Mutating an antibody Fv against a Siphonobacter ACT domain-containing protein

Target, an ACT domain-containing protein from Siphonobacter (residues unprefixed): MNQSILRIQVIGNASQKLVFNVLNAINRRKGNRVRQMDFAYRDKSQRGFLNVELHEPEHVLIRRISAVEGVVRVNSVAAF

Starting Fv (heavy chain H:, light chain L:, each numbered sequentially): VH: EVKLEESGGGLVQPGGSMKLSCAASGFNLDNLFRDWVRQSPEKGLEWVAEILSSRYKYATNYAESVKGRFTISRDDSRSVVYLQMNNLKPEDTGIYYCTGKSGSYWGQGTTLTVSS VL: DIVLTQSPASLAVSLGQRATISCRASESDDDDEEIDINWFQQKAGQPPKFLIYANGELRSGVPARFSGSGSGTDFSLIIHPVEEDDTAVYFCQQVGDYPWTFGGGTKLEIK

Computed backbone of the complex, before any changes:
């Protein structure tokens, strides 16, 4: 596959809306599509990843997710 | 607690140069994109420059008004972001803020005055 | 460049009333996407404070009397009820495309 699938790793606080707000940030660009996600809630934090079919520059999305309330760290890695 | 502290501002003649520094403490910001934003009475807030993290090879972006004259850089081992400013013009006068995490963190600013 | 035009440039509002600050973008994304607008508050002698992202999502610690709305190219910051502590300059910023442009600012005074 040569679609831009990007794995986005997220570490955030315990906010119950964290994952919803990250998904909303991704979906604000039409064409972005979450293919897979997995998050674990432990103690005072949430940690996980989203595999995203991306239709915008990767760093623009990372900047947008970084602004989400409760996100502590966001990184991208190649999903392949 | 994240703290950003700019330094290096002052009075400079048109055509001169100045280098600003932004020291970060309280949290590791190496994975964050960093920006300089300036403010003047005439223009309000104006984004100046962005430097990405090491994952993105420290790529840079600049406002058109400063391209070729300003250089943003970072030294993650010292937790500092820099702005080298050359060929300064009166319209570069303002308060310069460094930021991180898409505007979640701001320093208190350092003032640059470019005047004859 | 996406130019953001704020109006009014200055606004005087009575305590407890509603303040509405407009931010209009010079263009929108042609594929029906909204422009992402952030809002910042700046009190005298301080750096800007991040209030709202994604056109309407409040940052932590921002009182519920602040709200954001809008779509397409027309966006608003609404403060209701206005309190003394709201005296500040308010800026919108678009974060969809380089350069990350700001609006010209709206000064809010409590009369």
């Amino acid at each position: 596959m040569n679609q831009s699938i990007l794995r986005i790793q997220v570490i955030g606080n315990a906010s119950q809306k964290l994952v919803f707000n990250v998904l909303n940030a991704i979906n604000r660009r039409k064409g972005n599509r979450v293919r897979q996600m997995d998050f674990a809630y432990r103690d005072k934090s949430q940690r996980g990843f989203l595999n995203v079919e991306l239709h915008e520059p990767e760093h623009v999305l990372i900047r947008r997710i970084s602004a989400v309330e409760g996100v502590v760290r966001v990184n991208s890695v190649a999903a392949f | 607690e994240v703290k950003l502290e700019e330094s290096g501002g002052g009075l400079v003649q048109p055509g001169g140069s100045m280098k600003l520094s932004c020291a970060a403490s309280g949290f590791n910001l190496d994975n964050l994109f960093r920006d300089w934003v300036r403010q003047s009475p005439e223009k309000g807030l104006e984004w100046v420059a962005e430097i990405l993290s090491s994952r993105y090879k420290y790529a840079t972006n600049y406002a058109e008004s400063v391209k070729g004259r300003f250089t943003i850089s970072r030294d993650d081992s010292r937790s500092v972001v820099y702005l080298q400013m050359n060929n300064l013009k009166p319209e570069d006068t303002g308060i310069y803020y460094c930021t991180g995490k898409s505007g979640s963190y701001w320093g208190q600013g350092t003032t640059l005055t470019v005047s004859s | 460049d996406i130019v953001l035009t704020q109006s009014p440039a200055s606004l005087a509002v009575s305590l407890g009333q509603r303040a509405t600050i407009s931010c209009r973008a010079s263009e929108s994304d042609d594929d029906d996407e909204e422009i992402d607008i952030n809002w910042f508050q700046q009190k005298a002698g301080q750096p800007p404070k991040f209030l709202i992202y994604a056109n309407g999502e409040l940052r932590s610690g921002v009182p519920a009397r602040f709200s954001g709305s809008g779509s397409g190219t027309d966006f608003s910051l609404i403060i209701h009820p206005v309190e003394e502590d709201d005296t500040a300059v308010y800026f919108c910023q678009q974060v969809g495309d380089y350069p990350w442009t700001f609006g010209g600012g709206t000064k809010l005074e409590i009369k």

All structures and outcomes here are computed, not measured, and real binding may differ.

1. What happens with H:p.Arg55Glu, H:p.Ser102Arg, L:p.Arg59Trp and L:p.Ser60Ile? Result: the mutant ranks far below the starting design, which remains the baseline. In the baseline, H:Ser102 hydrogen-bonds to the target's Arg63 backbone and L:Arg59 pairs with Glu69. Bulkier residues may not fit there, but the mutant cannot be placed reliably, so the cause is uncertain.

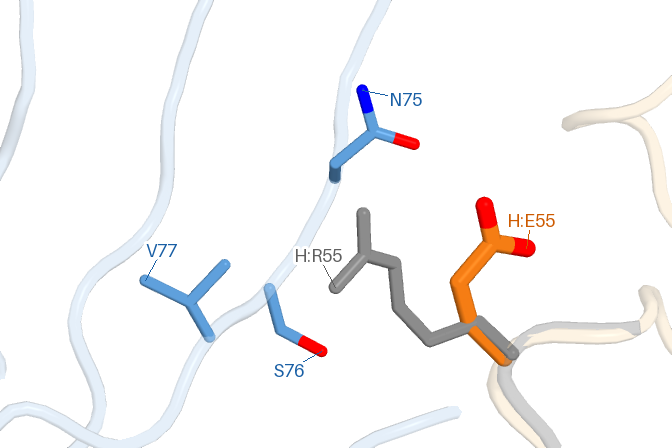
H:p.Arg55Glu near Asn75, Ser76 and Val77, overlaid on the baseline pose, with the old side chain gray, the new orange and target residues blue. The close-ups each come from a single predicted structure, whose polar contacts are dashed; the text goes by what most predictions agree on, which may be fewer bonds.

2. How do H:p.Asn31Asp and H:p.Tyr56Phe fare? Result: they underperform in silico and are dropped. H:Asp31 loses the asparagine's packing on Arg73. H:Phe56 rests against Glu58 and His59 but lacks the hydroxyl that bonded to Glu58 and Ser76, a plausible cost.

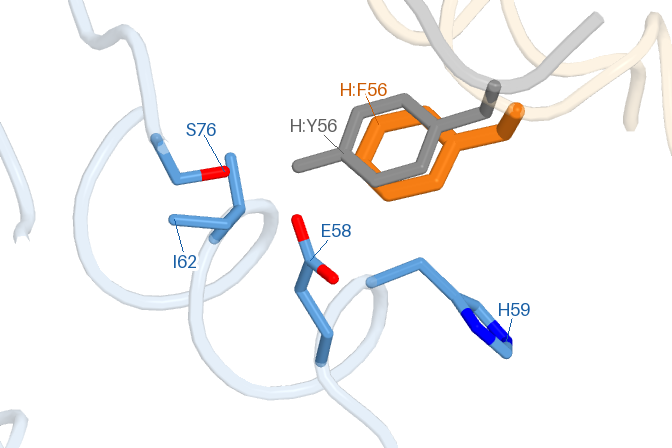
H:p.Tyr56Phe beside Glu58, His59 and Ser76.

3. What if H:p.Asn31Asp comes with H:p.Arg55Tyr? Result: the calculation strongly disfavors the pair. H:Asp31 now forms a salt bridge with Arg73, while H:Tyr55 keeps the packing on Asn75 but loses the bond to the Ser76 backbone. Comparison with mutant 2 suggests that this replacement costs more than H:p.Tyr56Phe.

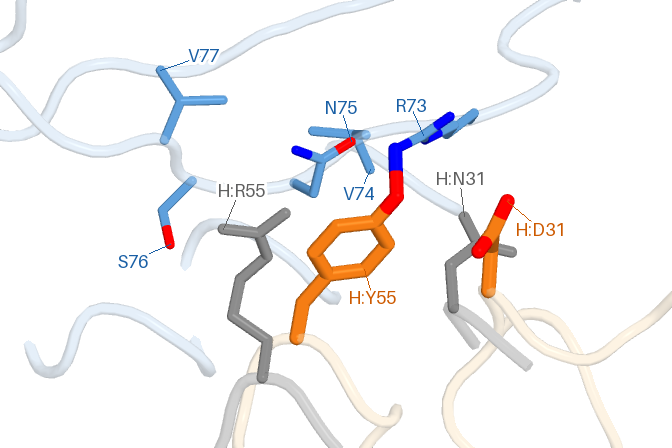
H:p.Arg55Tyr and H:p.Asn31Asp along Arg73 to Val77.

4. What do H:p.Phe27Leu and H:p.Phe33Lys do? Result: they are predicted to impair binding severely. No dependable complex emerges. H:Phe27 only grazes Val72, whereas H:Phe33 lies against the helix residues His59, Ile62 and Arg63, so trading that ring for a positive charge beside Arg63 is the likelier problem.

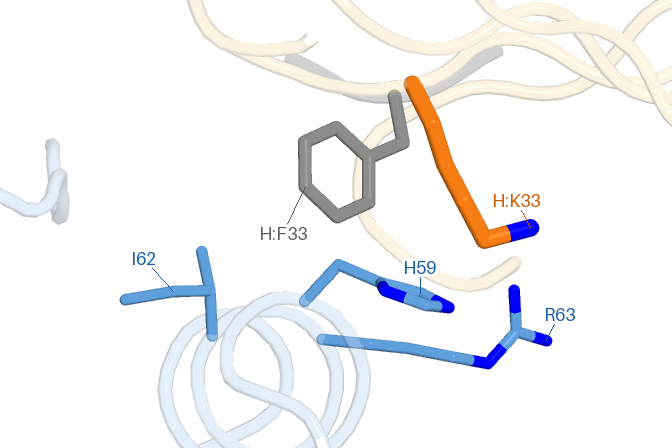
H:p.Phe33Lys with His59, Ile62 and Arg63.

5. What about H:p.Leu32Tyr with L:p.Asp97Glu? Result: this mutant ranks higher and becomes the baseline. Where leucine merely brushed Ser66, H:Tyr32 hydrogen-bonds to the Val72 backbone. Neither residue at L:97 holds a steady contact, which points to the tyrosine, although it is not tested alone.

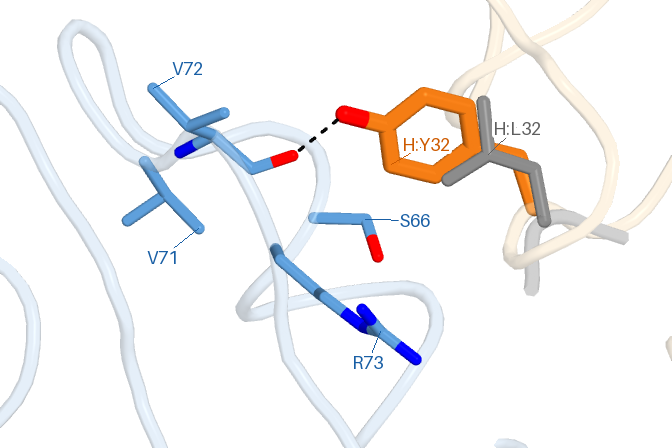
H:p.Leu32Tyr near Ser66, Val72 and Arg73.

6. How do H:p.Lys101Met and L:p.Gly96Gln compare? Result: they rank lower and are discarded. H:Lys101 donates hydrogen bonds to the backbones of Ser66 and Val71; methionine only packs against Val71 and Val72. L:Gln96 also loses the backbone bond that glycine made to Arg29. Either polar loss could matter.

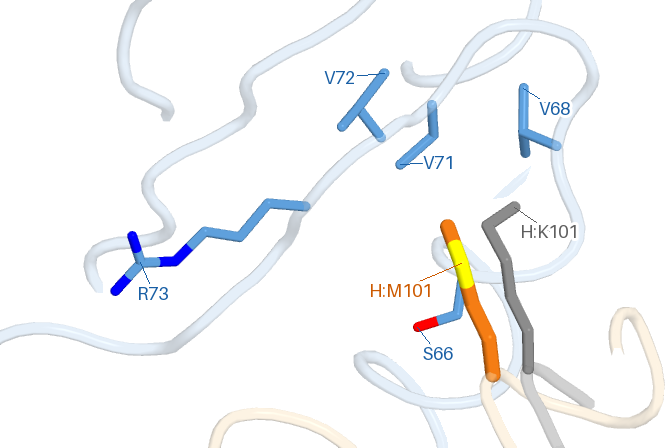
H:p.Lys101Met among Ser66, Val71 and Val72.

7. What follows from H:p.Asp35Met and L:p.Asp31Arg? Result: the pair is predicted to be deleterious. Methionine removes the salt bridge between H:Asp35 and Arg63, probably the main cost. L:31 only exchanges a faint contact with Lys30 for faint ones with His55 and Glu56.

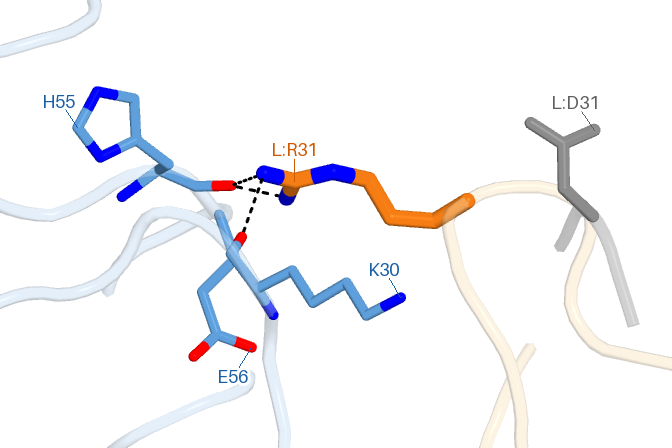
L:p.Asp31Arg with Lys30, His55 and Glu56, the baseline overlaid on the mutant's pose.

8. Where do H:p.Phe33Leu and L:p.Trp100Arg rank? Result: far below the baseline. Both original rings press against Arg63. Removing them and adding a like charge plausibly disrupts that site, though the mutant's position is too uncertain to tell.

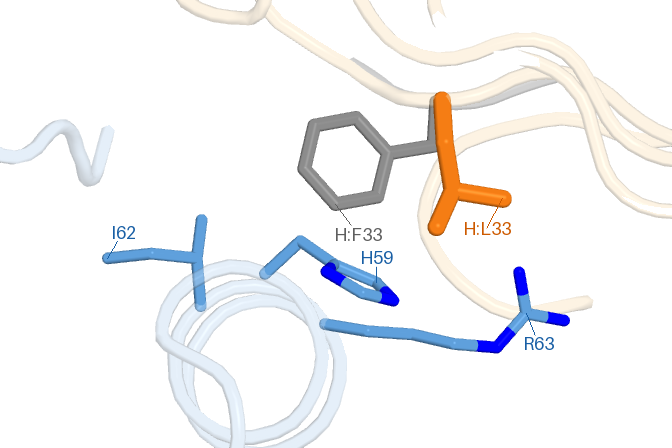
H:p.Phe33Leu beside His59, Ile62 and Arg63.

9. What of H:p.Asn31Ser, H:p.Phe33Tyr, H:p.Arg55Lys and L:p.Asp36Thr? Result: the mutant greatly underperforms in silico. H:31 stays peripheral, and H:Tyr33 keeps the ring's packing while adding a bond to the His59 backbone. However, H:Lys55 loses the packing on Asn75, and L:Thr36 offers Arg28 a hydrogen bond in place of a salt bridge. These losses may outweigh the gain.

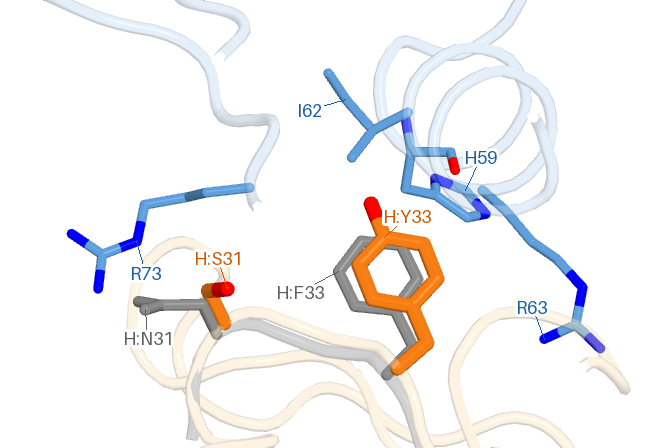
H:p.Phe33Tyr and H:p.Asn31Ser with His59, Ile62, Arg63 and Arg73.

10. What is the effect of H:p.Leu52Phe and H:p.Tyr56Phe? Result: they are strongly disfavored by the calculation. No trustworthy pose is found. H:Leu52 sits against His59, where a ring may be too large, and H:Phe56 again lacks the hydroxyl that reaches Glu58 and Ser76.

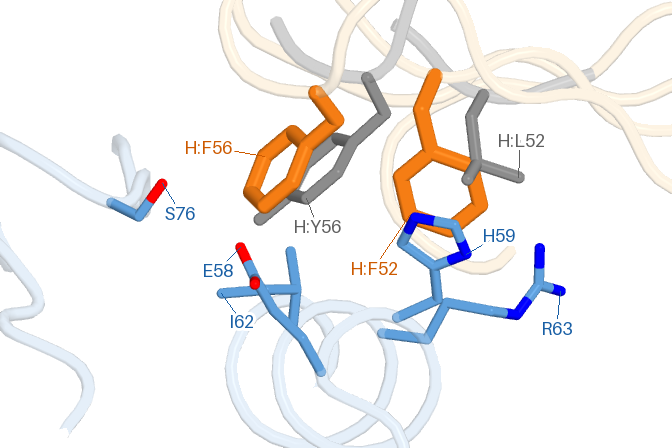
H:p.Tyr56Phe and H:p.Leu52Phe near Glu58, His59 and Ser76.

11. How does H:p.Tyr32Gln with L:p.Ser60Asp do? Result: it ranks lower, so H:Tyr32 stays. Glutamine keeps the bond to the Val72 backbone and adds one to Ser66. L:Asp60 preserves serine's contacts with Glu69 but brings a negative charge close to it, suggesting repulsion.

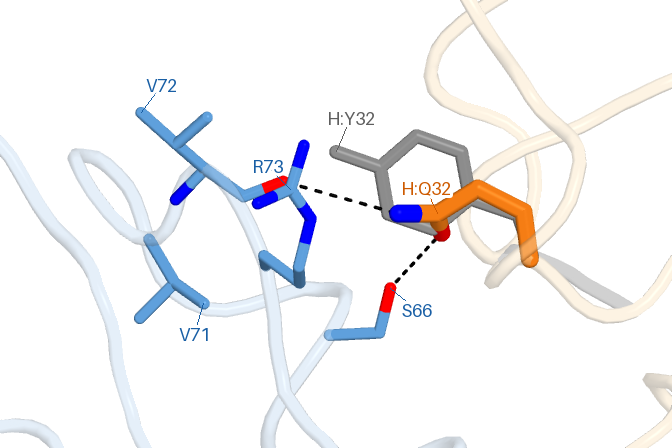
H:p.Tyr32Gln beside Ser66 and Val72.

12. What if H:p.Phe33Leu accompanies H:p.Ser102Thr? Result: a large drop in binding is predicted. Both original residues touch Arg63, and H:Ser102 also lies against Ala67. Leucine may cover the helix less well, and threonine's methyl may crowd it, but there is no reliable structure to check.

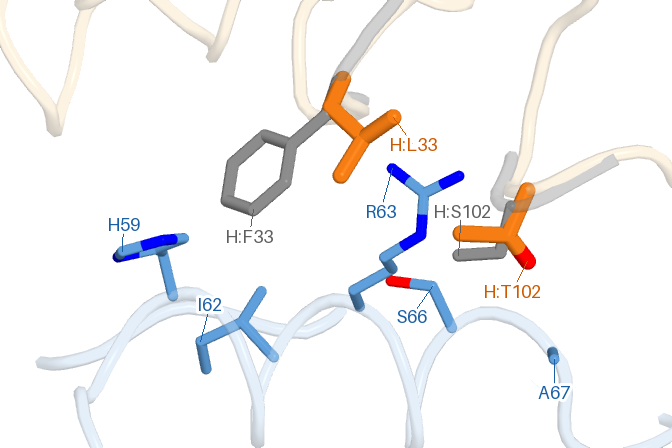
H:p.Ser102Thr and H:p.Phe33Leu around His59, Arg63 and Ala67.

13. What comes of H:p.Glu50Ile and H:p.Leu52Phe? Result: the mutant ranks much lower. Its placement is unresolved, but isoleucine cannot replace the salt bridge from H:Glu50 to Arg63, and phenylalanine may again crowd His59.

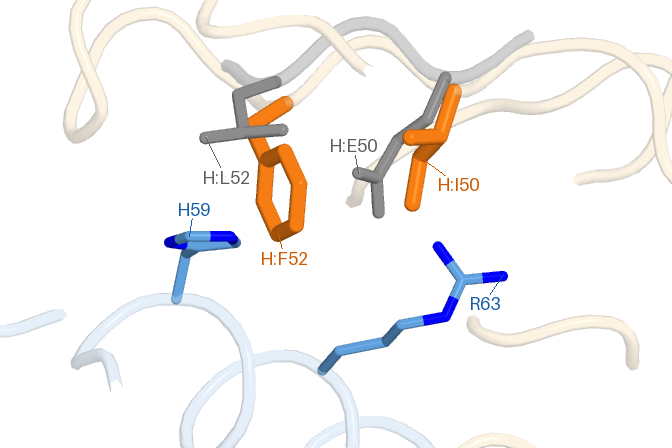
H:p.Leu52Phe and H:p.Glu50Ile with His59 and Arg63, overlaid on the baseline pose.

14. How about H:p.Asn31Asp, H:p.Ser102Lys, L:p.Asp31Glu and L:p.Tyr53Gln? Result: the set is predicted to be highly deleterious. The new contacts cannot be assigned. In the baseline, H:31 and L:31 are marginal, so suspicion falls on a long, positive lysine beside Arg63 or on losing the ring of L:Tyr53 against Val68.

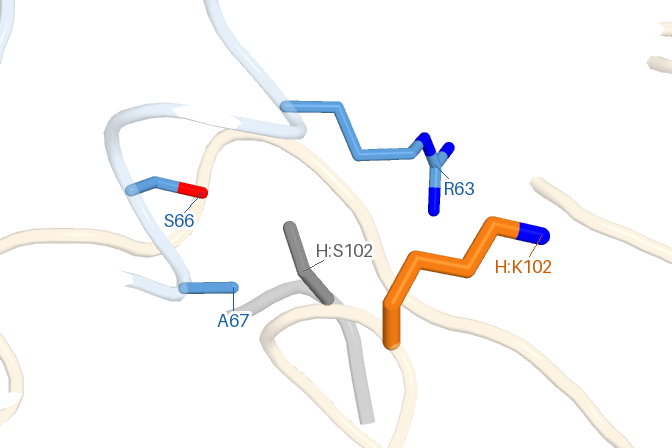
H:p.Ser102Lys near Arg63, Ser66 and Ala67.

15. What do L:p.Glu33Asn and L:p.Ser60Gly change? Result: the mutant outperforms the baseline in silico and replaces it. L:Asn33 keeps glutamate's contacts with Lys30 and adds packing on Arg29. L:Gly60 retains the backbone bond to Glu69 without serine's packing, while L:Arg59 loses its salt bridge there. These mixed changes do not clearly explain the gain.

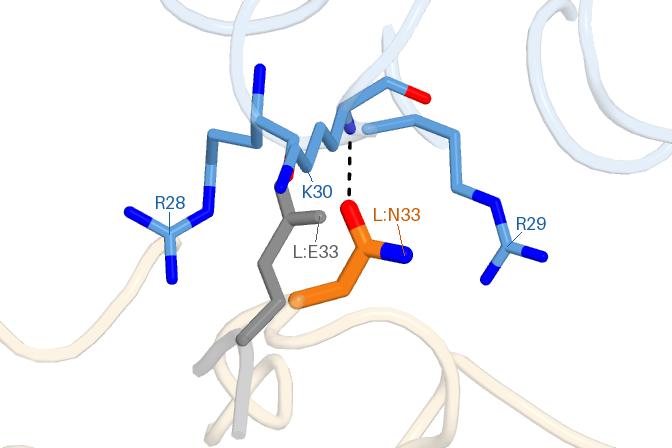
L:p.Glu33Asn alongside Arg28, Arg29 and Lys30.

16. Where do H:p.Phe33Tyr, H:p.Arg55Ser, L:p.Asn33Ala and L:p.Ala54Tyr lead? Result: to a far lower rank. H:Tyr33 packs as phenylalanine did, and L:Tyr54 reaches beyond Arg28 to Asn24, Ala25 and Arg64. Yet H:Ser55 scarcely reaches Asn75, and L:Ala33 lets go of Lys30. The shortened side chains may be responsible, although neither tyrosine is cleared.

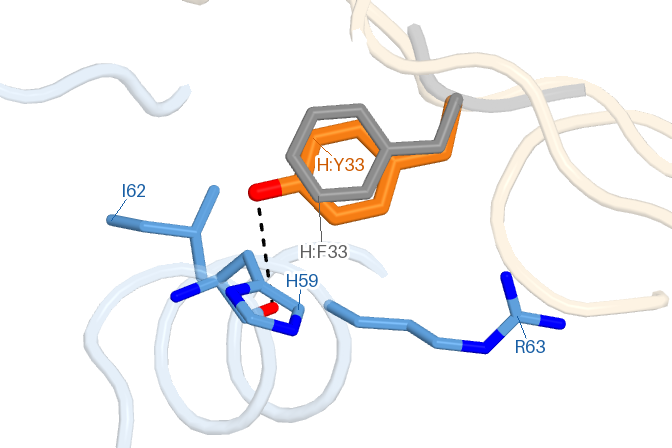
H:p.Phe33Tyr with His59, Ile62 and Arg63.

17. How do H:p.Asn31Tyr, L:p.Asp32Gly, L:p.Ile35Leu and L:p.Glu57Lys fare? Result: the calculation favors them, and they enter the baseline. All four original residues only skimmed the target. Now H:Tyr31 packs against Arg73, the L:Leu35 backbone bonds to Arg28, and L:Lys57 bonds to Asn21 while lying against it and Asn24. L:Gly32 makes no steady contact. Firmer contacts at the rim probably help, but no single mutation can be credited.

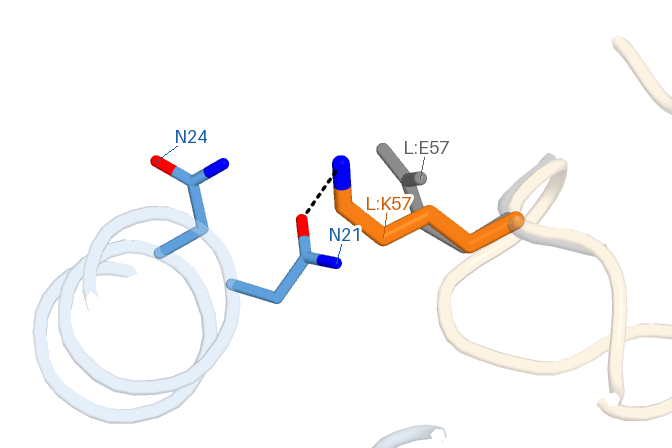
L:p.Glu57Lys near Asn21 and Asn24.

18. What happens with H:p.Asp35His, H:p.Lys101Leu, L:p.Lys57Gly and L:p.Tyr98His? Result: they are predicted to impair binding greatly and are dropped. The replaced side chains made polar contacts with Arg63, the Ser66 and Val71 backbones, Asn21 and His59. With no credible pose, the damage cannot be apportioned.

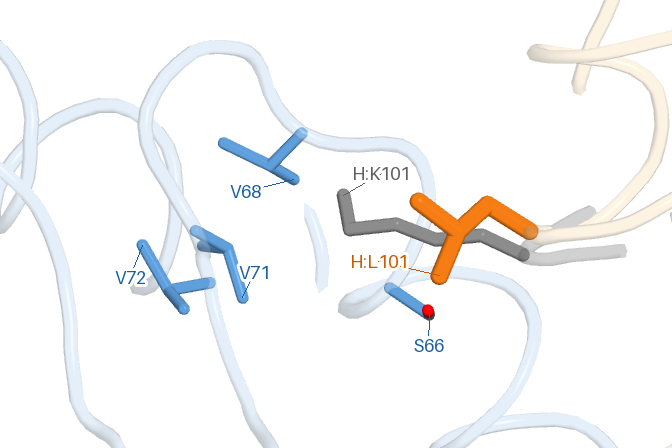
H:p.Lys101Leu among Ser66, Val68, Val71 and Val72, overlaid on the baseline pose.

The best design is mutant 17, which ranks far above the start and has a confidently predicted interface. It carries H:p.Asn31Tyr, H:p.Leu32Tyr, L:p.Asp32Gly, L:p.Glu33Asn, L:p.Ile35Leu, L:p.Glu57Lys, L:p.Ser60Gly and L:p.Asp97Glu.

Its sequence: VH: EVKLEESGGGLVQPGGSMKLSCAASGFNLDYYFRDWVRQSPEKGLEWVAEILSSRYKYATNYAESVKGRFTISRDDSRSVVYLQMNNLKPEDTGIYYCTGKSGSYWGQGTTLTVSS VL: DIVLTQSPASLAVSLGQRATISCRASESDDDGNELDINWFQQKAGQPPKFLIYANGKLRGGVPARFSGSGSGTDFSLIIHPVEEDDTAVYFCQQVGEYPWTFGGGTKLEIK

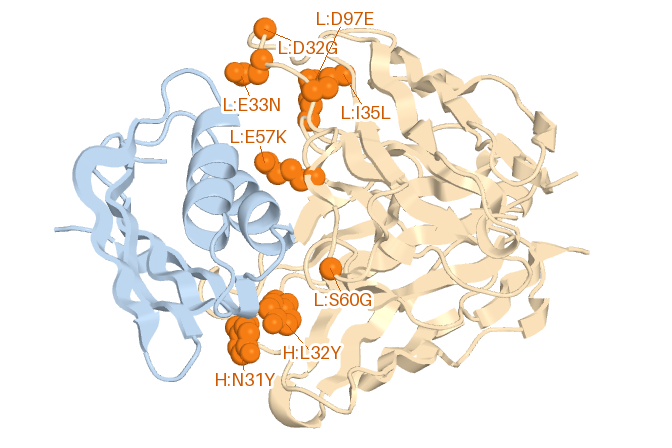
The final complex, with the target pale blue, the binder pale orange and side chains that differ from the start as orange spheres.

What does this target want from a binder? Since mutations always come in groups, each preference is an inference. The predictions favor surrounding Arg63 with acids at H:35 and H:50, the rings of H:Phe33 and L:Trp100, and a small serine at H:102, while H:Leu52 and L:Tyr98 meet His59. They also favor hydrogen-bond donors, H:Lys101 for the Ser66 and Val71 backbones and H:Tyr56 for Ser76, along with the long H:Arg55 against Asn75 and the acidic L:Asp36 against Arg28.

Predicted gains come around this core, in mutants with tyrosines at H:31 and H:32 facing the Val72–Arg73 strand, asparagine at L:33 by Arg29 and Lys30, lysine at L:57 by Asn21, and glycine at L:60 by Glu69. The calculation disfavors mutants that remove the acids or rings around Arg63, enlarge H:52 or H:102, swap those donors for nonpolar groups, or place like charges beside Arg63 or Glu69.